The chemical problem at this site is its mixed character. Oily and aromatic side chains sit beside a lysine, a histidine and a glutamate, so a binder has to bury hydrophobic surface while still giving the charged and polar groups suitable partners. The target is a protein-tyrosine-phosphatase from Otomorpha, a member of the enzyme family that removes phosphate from tyrosine; the sequence shown may be one domain of it. The binder is a nanobody, a single antibody domain that makes most of its contacts through three loops, CDR1 to CDR3. Every structure here is a model, and every statement about binding is a computed prediction, not a measurement.

Target sequence: MQVQMAVSQITPTLYLSGIDAALNRAAITSRHITLIVNATVEHISPDYTGVECIRVPVLDQPHASLSEHFDPVAERIHDNKTGNTLVHCTAGRSRSASLVMAYLMKFKGATLLQAHHWVLEARPFIRPNAGFWRQLLEYERRLHGKNSVRMVATSLGVLPEAIDVNKGSEYCLNV

Starting nanobody: EVQLVESGGGLVQAGGSLRLSCVASGITSGINLAAWYRQPPGNERDWVATISRRFIYYADSVKGRFTVSRDNAKNTLYLQMNSLEPEDTATYYCWDMNRDIWGQGTLVTVSS

Co-folded model of the target and the binder:
């Protein structure tokens, strides 16, 4: 029963989840959360004492504009010095994951590929939609002047692919 | 309180080899997502390699010459550097990405 309630720790001060954990007062309190980023249209954050909530009211759809929120959300996450931050959406798989990846690129210097793998290590079932991937690519180019990921048409749809890296498979085979 | 310490740097002739170590202290769960970076003198810090539980990735500039490995019983990340070239001269840093901790670096100088 842990999958839908799971709270994924991304950095020492940053957490990612779906809605169930965001509604769980004990989960918020035990992690010393003082900032909640609510990346949903449909859910209202509870009024927790000592916790600021900011809302990013974007649907999980490829044409929804998430990228206009990348800078202000990343800056607010970075500037939270009073406690820890939770970023969530409904499932914790697309909208909130994309906002966290943008933050990692802006303030931790990660490439988009690194940011994606960073979040995957903590939360393996994230899956930003293809439109959010395109917005993240544009953001990476703006921040770093180049891209680590491109979008590729495949038989399974338009998917992200690593640019110009050589995979070492020795450690991946034993998972 | 959690610290990373790189070691193994030094002076080596072109064509030579070095093995760098990055030891994490103050942790109990190992190094699961990490990267090696290098900073050549007077230049920006450049990515070298990333290692996770599922993936290992290398920059094109080190392809076939460098190998990343890890020993989580010792909380240690390694960078084996073969066929070294003068352009590999840099301070090498490890980054424990999940914990967001950088080491202080170890200098590698490759002479011609």
């Amino acid at each position: 029963m842990q999958v839908q309630m799971a709270v994924s720790q991304i950095t020492p001060t940053l957490y990612l989840s779906g809605i169930d954990a965001a509604l769980n007062r004990a989960a918020i309190t035990s992690r010393h959360i003082t900032l909640i980023v609510n990346a949903t249209v449909e859910h209202i954050s509870p009024d927790y004492t000592g916790v600021e909530c900011i809302r990013v009211p974007v649907l999980d759809q490829p044409h929804a504009s998430l990228s206009e929120h990348f800078d202000p959300v990343a800056e607010r996450i970075h500037d939270n010095k009073t406690g820890n931050t939770l970023v969530h959406c409904t499932a914790g798989r697309s909208r909130s994951a994309s906002l966290v990846m943008a933050y990692l690129m802006k303030f931790k210097g990660a490439t988009l590929l690194q940011a994606h793998h960073w979040v995957l290590e903590a939360r393996p079932f994230i899956r930003p939609n293809a439109g959010f991937w395109r917005q993240l690519l544009e953001y990476e180019r703006r921040l770093h002047g180049k891209n680590s990921v491109r979008m590729v048409a495949t038989s399974l749809g338009v998917l992200p692919e690593a640019i110009d890296v050589n995979k070492g498979s020795e450690y991946c085979l034993n998972v | 309180e959690v610290q990373l310490v790189e070691s193994g740097g030094g002076l080596v002739q072109a064509g030579g080899s070095l093995r760098l170590s990055c030891v994490a202290s103050g942790i109990t769960s190992g190094i699961n997502l990490a990267a090696w970076y290098r900073q050549p003198p007077g230049n920006e810090r450049d990515w070298v390699a990333t290692i996770s539980r599922r993936f290992i990735y290398y920059a094109d500039s080190v392809k076939g010459r460098f190998t990343v490995s890890r020993d989580n019983a010792k909380n240690t990340l390694y960078l084996q550097m073969n066929s070294l070239e003068p352009e590999d001269t840099a301070t090498y840093y490890c980054w424990d990405m999940n914990r967001d901790i950088w080491g202080q670096g170890t200098l590698v100088t490759v002479s011609s």

Both chains are numbered sequentially, so the nanobody numbers follow no antibody scheme. The target's helices supply Lys108, Leu113, Gln114, His117, Trp118, Leu120 and Glu121. A strand with Gln9, Ile10 and Thr11 runs into a loop at Pro12, and another loop carries Asp164, Val165, Asn166 and Lys167. In the starting model, the binder's CDR2 lay across the helical residues and the 164 to 168 stretch, while its CDR3 reached Lys108, Gln114 and Trp118. This starting design was the first incumbent.

The first step was serine 52 to asparagine, in CDR2, and computed binding went down sharply, so the incumbent stayed. Ser52 had hydrogen-bonded to the target's Glu121 and packed against it. With asparagine the model settled on no dependable placement, so the new contacts cannot be read. Asparagine is also polar but larger, and lack of room is a possible reason.

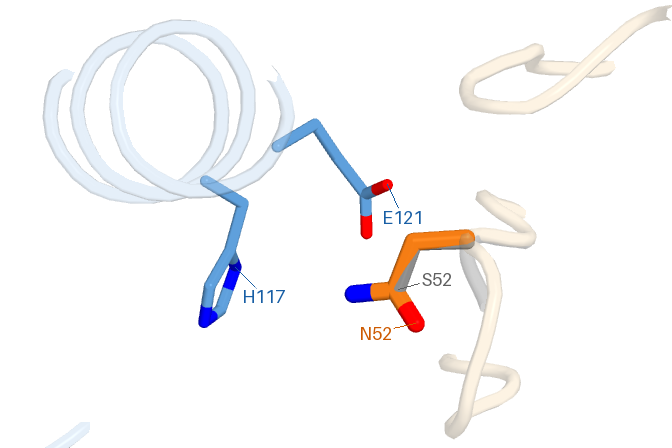
Serine 52 to asparagine laid onto the earlier design's pose, with the old side chain gray, the new one orange, and the target's His117 and Glu121 blue. Dashes in these pictures mark polar contacts in a single prediction; the description keeps to bonds found in a majority of the models.

Next came tryptophan 95 to glutamine, in CDR3. Computed binding fell steeply and the incumbent was kept. Trp95 had packed on the target's Lys108 and Trp118, and the glutamine version gave no pose that could be trusted. Glutamine is polar and has no aromatic ring, so it probably could not replace the broad surface that tryptophan offered.

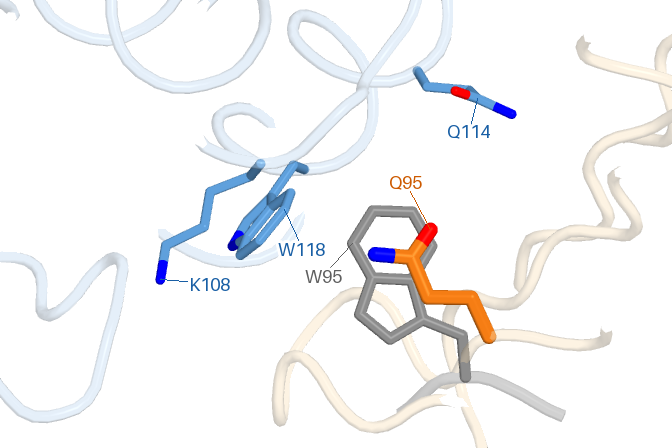
Tryptophan 95 to glutamine, with the target's Lys108, Gln114 and Trp118.

The third step, aspartate 100 to threonine, also lay in CDR3. It too sent computed binding down by a large margin, leaving the incumbent in place. Asp100 had formed a salt bridge with the target's Lys108 and packed on it. Threonine carries no charge and cannot form that salt bridge, which probably explains much of the drop, though the uncertain model shows no replacement contacts to check.

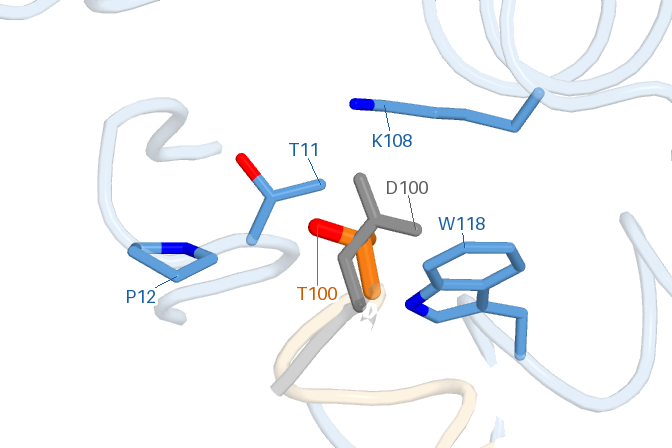
Aspartate 100 to threonine laid onto the earlier design's pose, with the target's Thr11, Pro12, Lys108 and Trp118.

In CDR2, tyrosine 57 to phenylalanine followed. Computed binding went down, plainly though less drastically, and the substitution was not carried forward. Tyr57 had packed on the target's Leu113, His117 and Val165 and hydrogen-bonded to His117. Phenylalanine keeps the ring but lacks the hydroxyl, so losing that hydrogen bond is a likely cost. The prediction gave no reliable pose to confirm it.

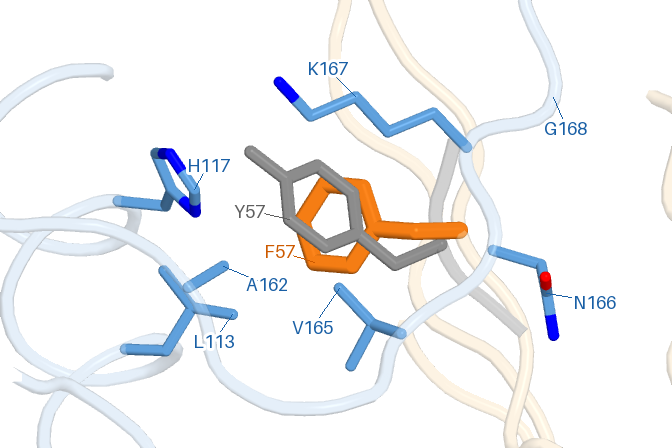
Tyrosine 57 to phenylalanine laid onto the earlier design's pose, with the target's Leu113, His117, Ala162, Val165, Asn166, Lys167 and Gly168.

The fifth step was leucine 33 to isoleucine, in CDR1. Computed binding went up, and this version became the incumbent. Leu33 had packed on the target's Trp118 and Glu121; Ile33 kept both and added His117. The two side chains are equally oily but differently branched, so a better fit of shape is the likeliest reading. Elsewhere Ile56 gained packing on Cys172, while Arg54 lost its hydrogen bond to the backbone of Leu120.

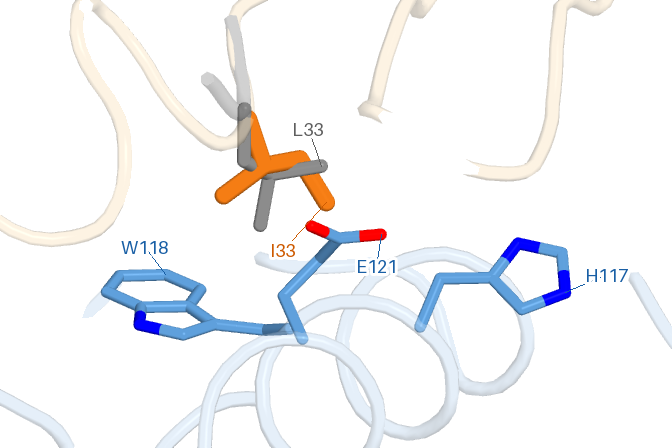
Leucine 33 to isoleucine, with the target's His117, Trp118 and Glu121.

With Ile33 in place, asparagine 98 to threonine was tried in CDR3. Computed binding held about level, and the incumbent was retained. Asn98 had packed on the target's Trp118. Thr98 only grazed Trp118, along with Ile10, Thr11 and Pro12, and Ile56 lost its packing on Cys172. Threonine is small, so it may simply have been too short to make much of the new neighbors.

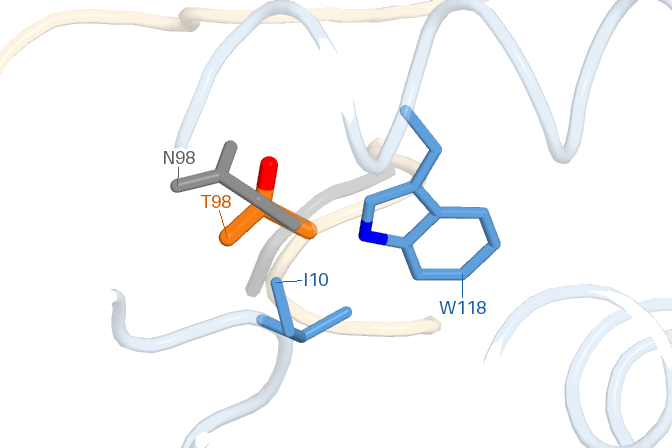
Asparagine 98 to threonine, with the target's Ile10 and Trp118.

One position earlier in CDR3, the seventh step changed methionine 97 to isoleucine. Computed binding dropped heavily and the incumbent stood. Met97 had packed on the target's Gln114 and Trp118, contacts that could not be traced in the isoleucine version because its placement was unsettled. Isoleucine is similarly oily but shorter and branched, which suggests that shape mattered here as well as hydrophobicity.

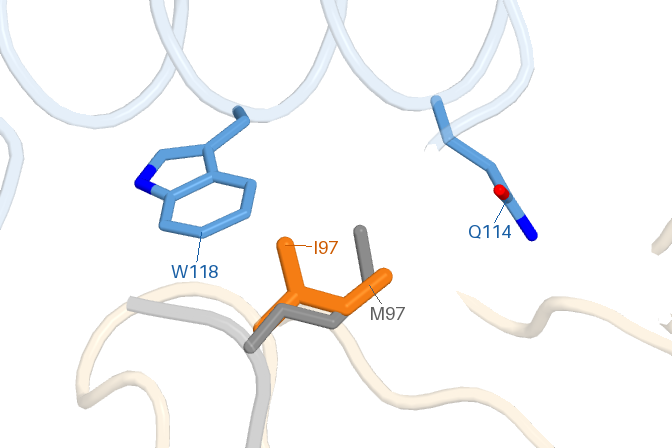
Methionine 97 to isoleucine, with the target's Gln114 and Trp118.

Position 57 came up again with tyrosine 57 to serine. Computed binding went sharply down, and Tyr57 remained. In this incumbent, Tyr57 packed on the target's Leu113, His117, Val165 and Lys167 and hydrogen-bonded to His117. Serine retains a hydroxyl but has no ring, so most of that packing surface was presumably lost; the model offered no firm pose.

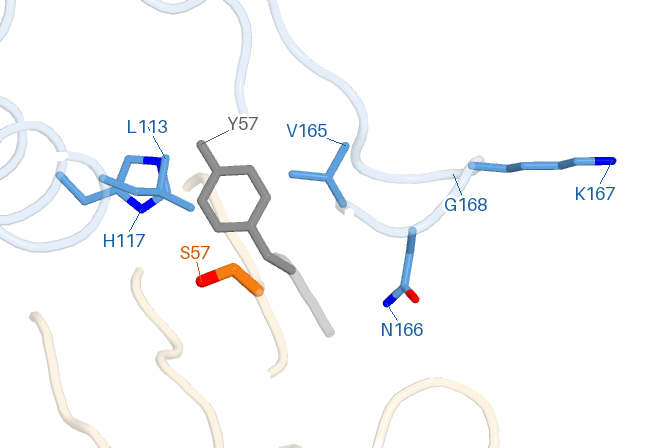
Tyrosine 57 to serine, with the target's Leu113, His117, Val165, Asn166, Lys167 and Gly168.

The ninth step took isoleucine 56 to aspartate, also in CDR2. Computed binding barely moved, so the incumbent was left unchanged. Ile56 had shared a backbone-to-backbone hydrogen bond with the target's Gly168 and packed on Gly168 and Cys172. Asp56 kept everything except the Cys172 packing. Since the backbone bond does not depend on the side chain, its survival may explain why so large a change in chemistry cost so little.

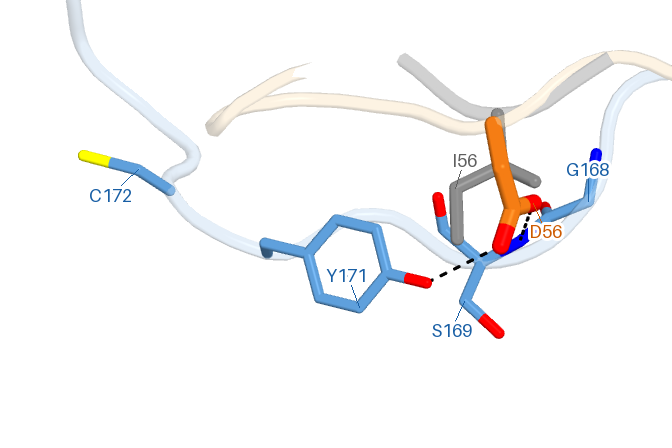
Isoleucine 56 to aspartate, with the target's Gly168, Ser169, Tyr171 and Cys172.

Asparagine 98 to phenylalanine returned to the CDR3 position where threonine had made little difference. Computed binding rose by a large margin, and Phe98 was carried forward. Asn98 had packed on the target's Trp118; Phe98 packed instead on Gln9, Ile10, Thr11 and Pro12. A large aromatic side chain can cover far more of that surface than asparagine or threonine, which probably accounts for much of the gain. Around it, Asn32 and Arg53 gained packing on Glu121, while Ser52 lost its hydrogen bond and packing there and Ile56 lost Cys172.

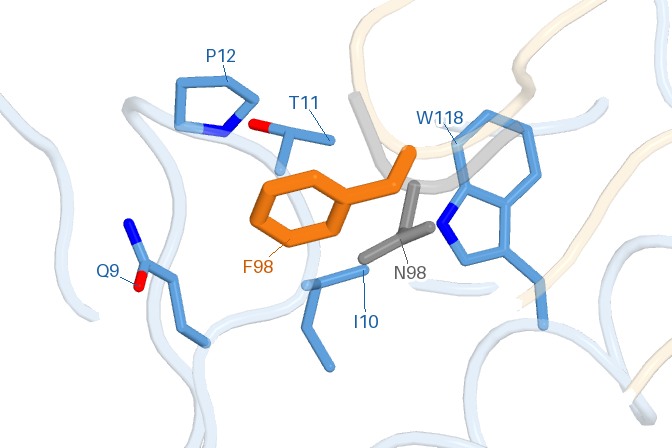
Asparagine 98 to phenylalanine, with the target's Gln9, Ile10, Thr11, Pro12 and Trp118.

The eleventh step, methionine 97 to phenylalanine, placed a second aromatic residue directly beside Phe98. Computed binding fell far below the incumbent, which kept Met97. Met97 had still packed on the target's Gln114 and Trp118, and no convincing pose emerged for the replacement. Phenylalanine is bulkier and more rigid than methionine, so it may not have suited the same space.

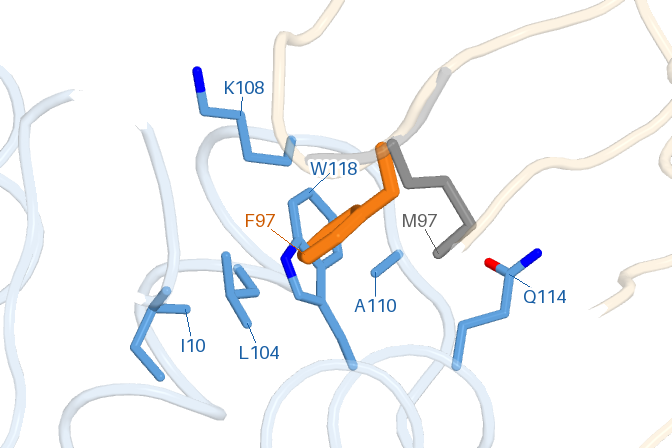
Methionine 97 to phenylalanine laid onto the earlier design's pose, with the target's Ile10, Leu104, Lys108, Ala110, Gln114 and Trp118.

Tyrosine 57 to aspartate was the next substitution, in CDR2. Computed binding climbed steeply, and Asp57 joined Ile33 and Phe98 in a new incumbent. Tyr57 had packed on the target's Leu113, His117 and Val165; Asp57 kept Leu113 and hydrogen-bonded to His117. Its negative charge may suit the histidine, but the whole pose also shifted, so the side chain cannot be given all the credit. Trp47 gained packing on Asp164 and a hydrogen bond from its own backbone to Asn166, and Thr50 gained packing on Gln114. In exchange, Ile56 lost its contacts with Gly168, and Tyr58 lost its backbone bond with Asn166.

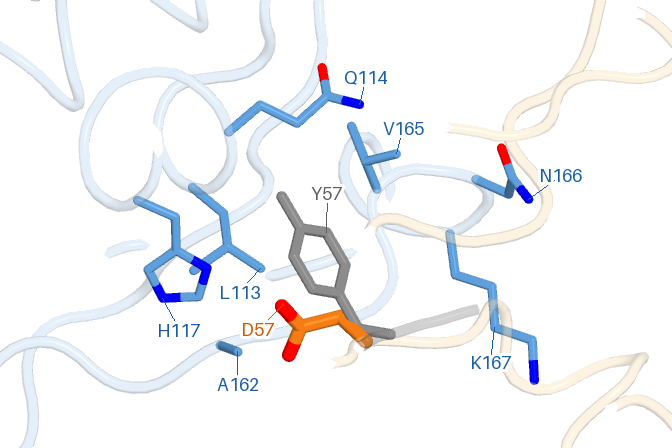
Tyrosine 57 to aspartate, with the target's Leu113, Gln114, His117, Ala162, Val165, Asn166 and Lys167.

Against this shifted incumbent, the thirteenth step made serine 52 to tyrosine. Computed binding went down sharply, and Ser52 was kept. Ser52 now only brushed the target's Glu121, whereas Tyr52 packed on His117. That new contact came with losses: Asn32 from Glu121, Ile33 from His117, and Thr50's packing from Gln114. The bulky ring probably displaced neighbors that were already well placed.

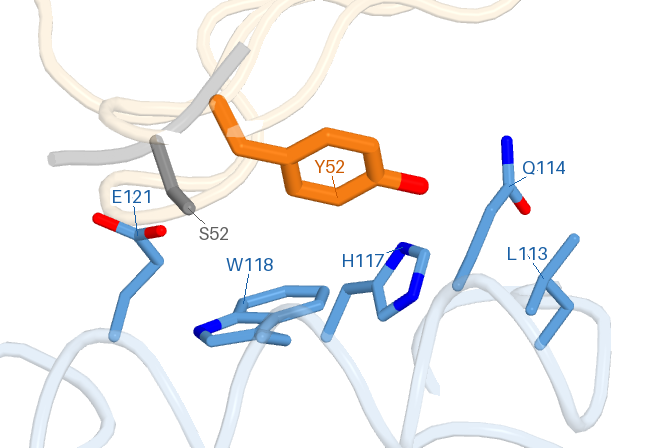
Serine 52 to tyrosine, with the target's Leu113, Gln114, His117, Trp118 and Glu121.

Threonine 50 to alanine, again in CDR2, came next. Computed binding dropped a long way, and the incumbent held. Thr50 had hydrogen-bonded to the target's Gln114 and packed on it, but Ala50 made no lasting contact with the target. Alanine has no hydroxyl with which to keep that bond, a probable cause of the loss. Packing also disappeared between Asn32 and Glu121, Ile33 and His117, and Trp47 and Asp164.

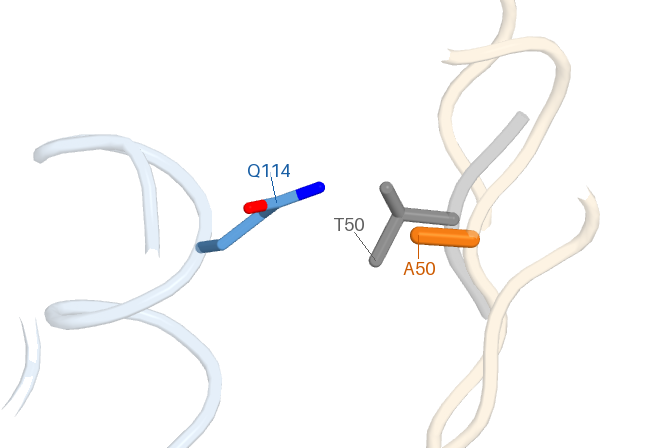
Threonine 50 to alanine, with the target's Gln114.

The fifteenth step was phenylalanine 55 to methionine. Computed binding showed no real change, so Phe55 stayed. Phe55 had packed on the target's His117 and Leu120; Met55 kept His117 but not Leu120, and Asp57 lost its packing on Leu113. Both side chains are large and oily, which may be why the exchange was tolerated.

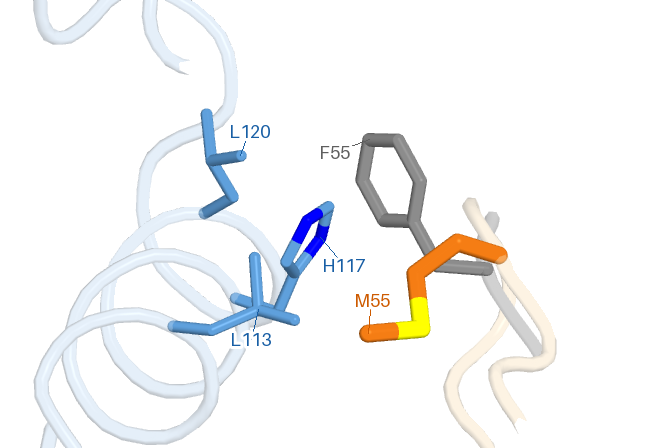
Phenylalanine 55 to methionine, with the target's Leu113, His117 and Leu120.

In CDR1, asparagine 32 to serine likewise left computed binding about where it was, and the incumbent did not change. Both Asn32 and Ser32 packed on the target's Glu121. Each is small and polar, consistent with the near-even result, although Arg54 lost its hydrogen bond to the backbone of Leu120.

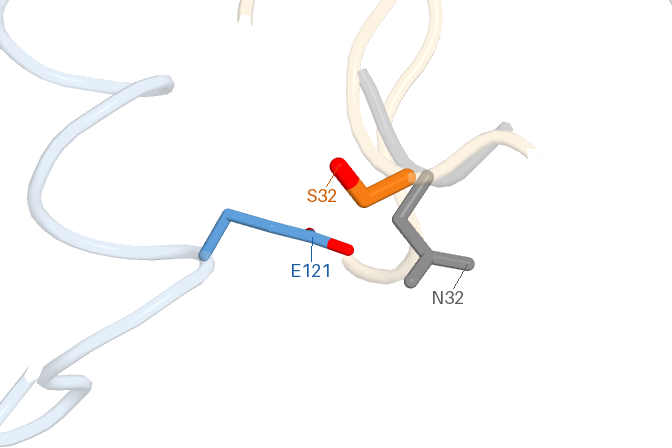
Asparagine 32 to serine, with the target's Glu121.

Serine 52 to arginine was the seventeenth step, and computed binding plunged, so Ser52 stayed once more. The serine had only brushed the target's Glu121. An arginine might have been expected to pair with that acid, yet the model found no secure placement. Size is again a plausible obstacle, as asparagine and tyrosine had also failed to improve on serine here.

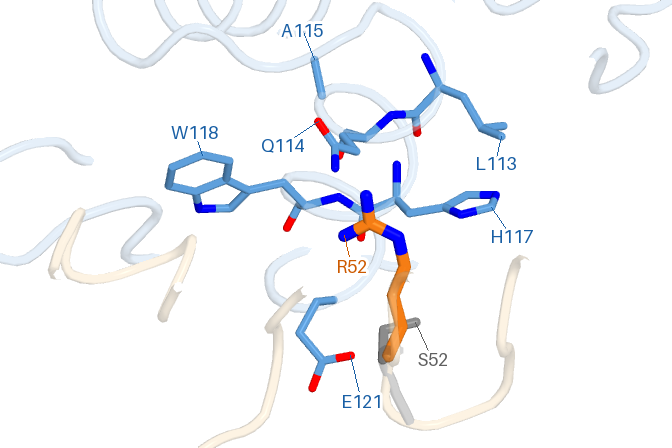
Serine 52 to arginine laid onto the earlier design's pose, with the target's Leu113, Gln114, Ala115, His117, Trp118 and Glu121.

Step eighteen, methionine 97 to tyrosine, brought a large fall in computed binding and left the incumbent untouched. Met97 had packed on the target's Gln114 and Trp118, and the tyrosine version had no pose firm enough to read. Like phenylalanine, tyrosine is a bulky ring in place of a flexible chain, and it may have fitted badly for the same reason.

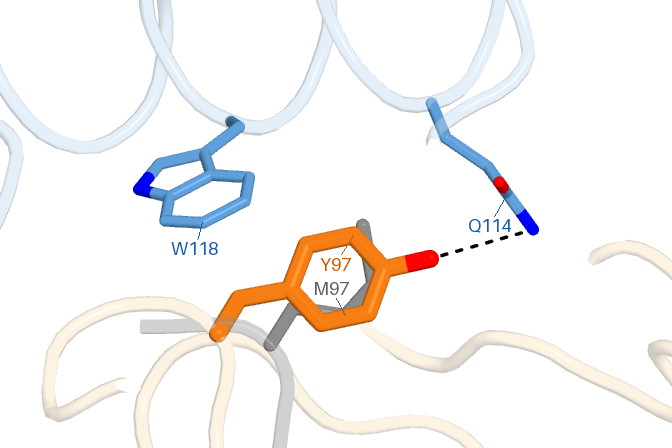
Methionine 97 to tyrosine, with the target's Gln114 and Trp118.

That was the last step. The overall best was the incumbent carrying leucine 33 to isoleucine, asparagine 98 to phenylalanine and tyrosine 57 to aspartate, with computed binding far above the start and a confidently modeled interface.

Final nanobody: EVQLVESGGGLVQAGGSLRLSCVASGITSGINIAAWYRQPPGNERDWVATISRRFIDYADSVKGRFTVSRDNAKNTLYLQMNSLEPEDTATYYCWDMFRDIWGQGTLVTVSS

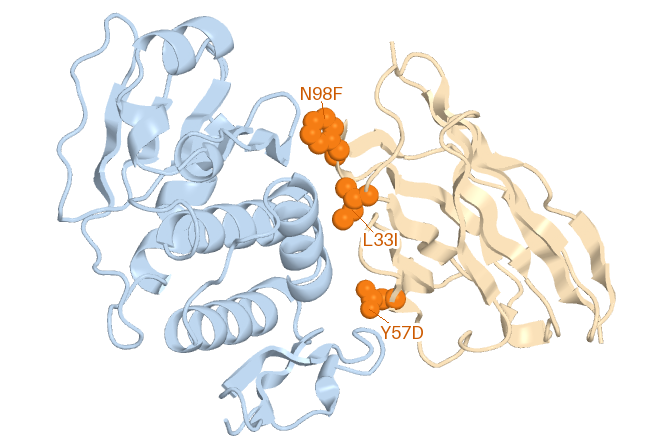
The whole final complex, with the target pale blue, the binder pale orange, and the side chains that differ from the start shown as orange spheres.

For the next binder, the predictions favor covering the target's two oily areas while answering its charges. In CDR3, position 98 favors a large aromatic that can spread over Gln9, Ile10, Thr11 and Pro12; threonine there gained nothing. Position 97 favors methionine against Gln114 and Trp118, and isoleucine, phenylalanine and tyrosine are all best avoided. Position 95 favors the broad ring of tryptophan over glutamine, and position 100 an acid for Lys108 rather than an uncharged threonine.

In CDR1, position 33 favors isoleucine over leucine against His117 and Trp118, while position 32 accepts asparagine or serine beside Glu121. In CDR2, position 50 needs a side chain that can hydrogen-bond to Gln114, as threonine does and alanine cannot. Position 52 favors small serine: asparagine, tyrosine and arginine all cost heavily. Position 55 accepts phenylalanine or methionine against His117, and position 56 tolerated aspartate in the earlier pose. Arg53, never varied, forms a salt bridge with Glu121 and looks worth keeping.

Position 57 calls for the most caution. Aspartate near His117 was strongly favored, but only once Phe98 was present and with a shift in pose. Phenylalanine and serine did worse than tyrosine, but both were tested before Phe98 arrived, so how they would compare with aspartate in the final design remains open.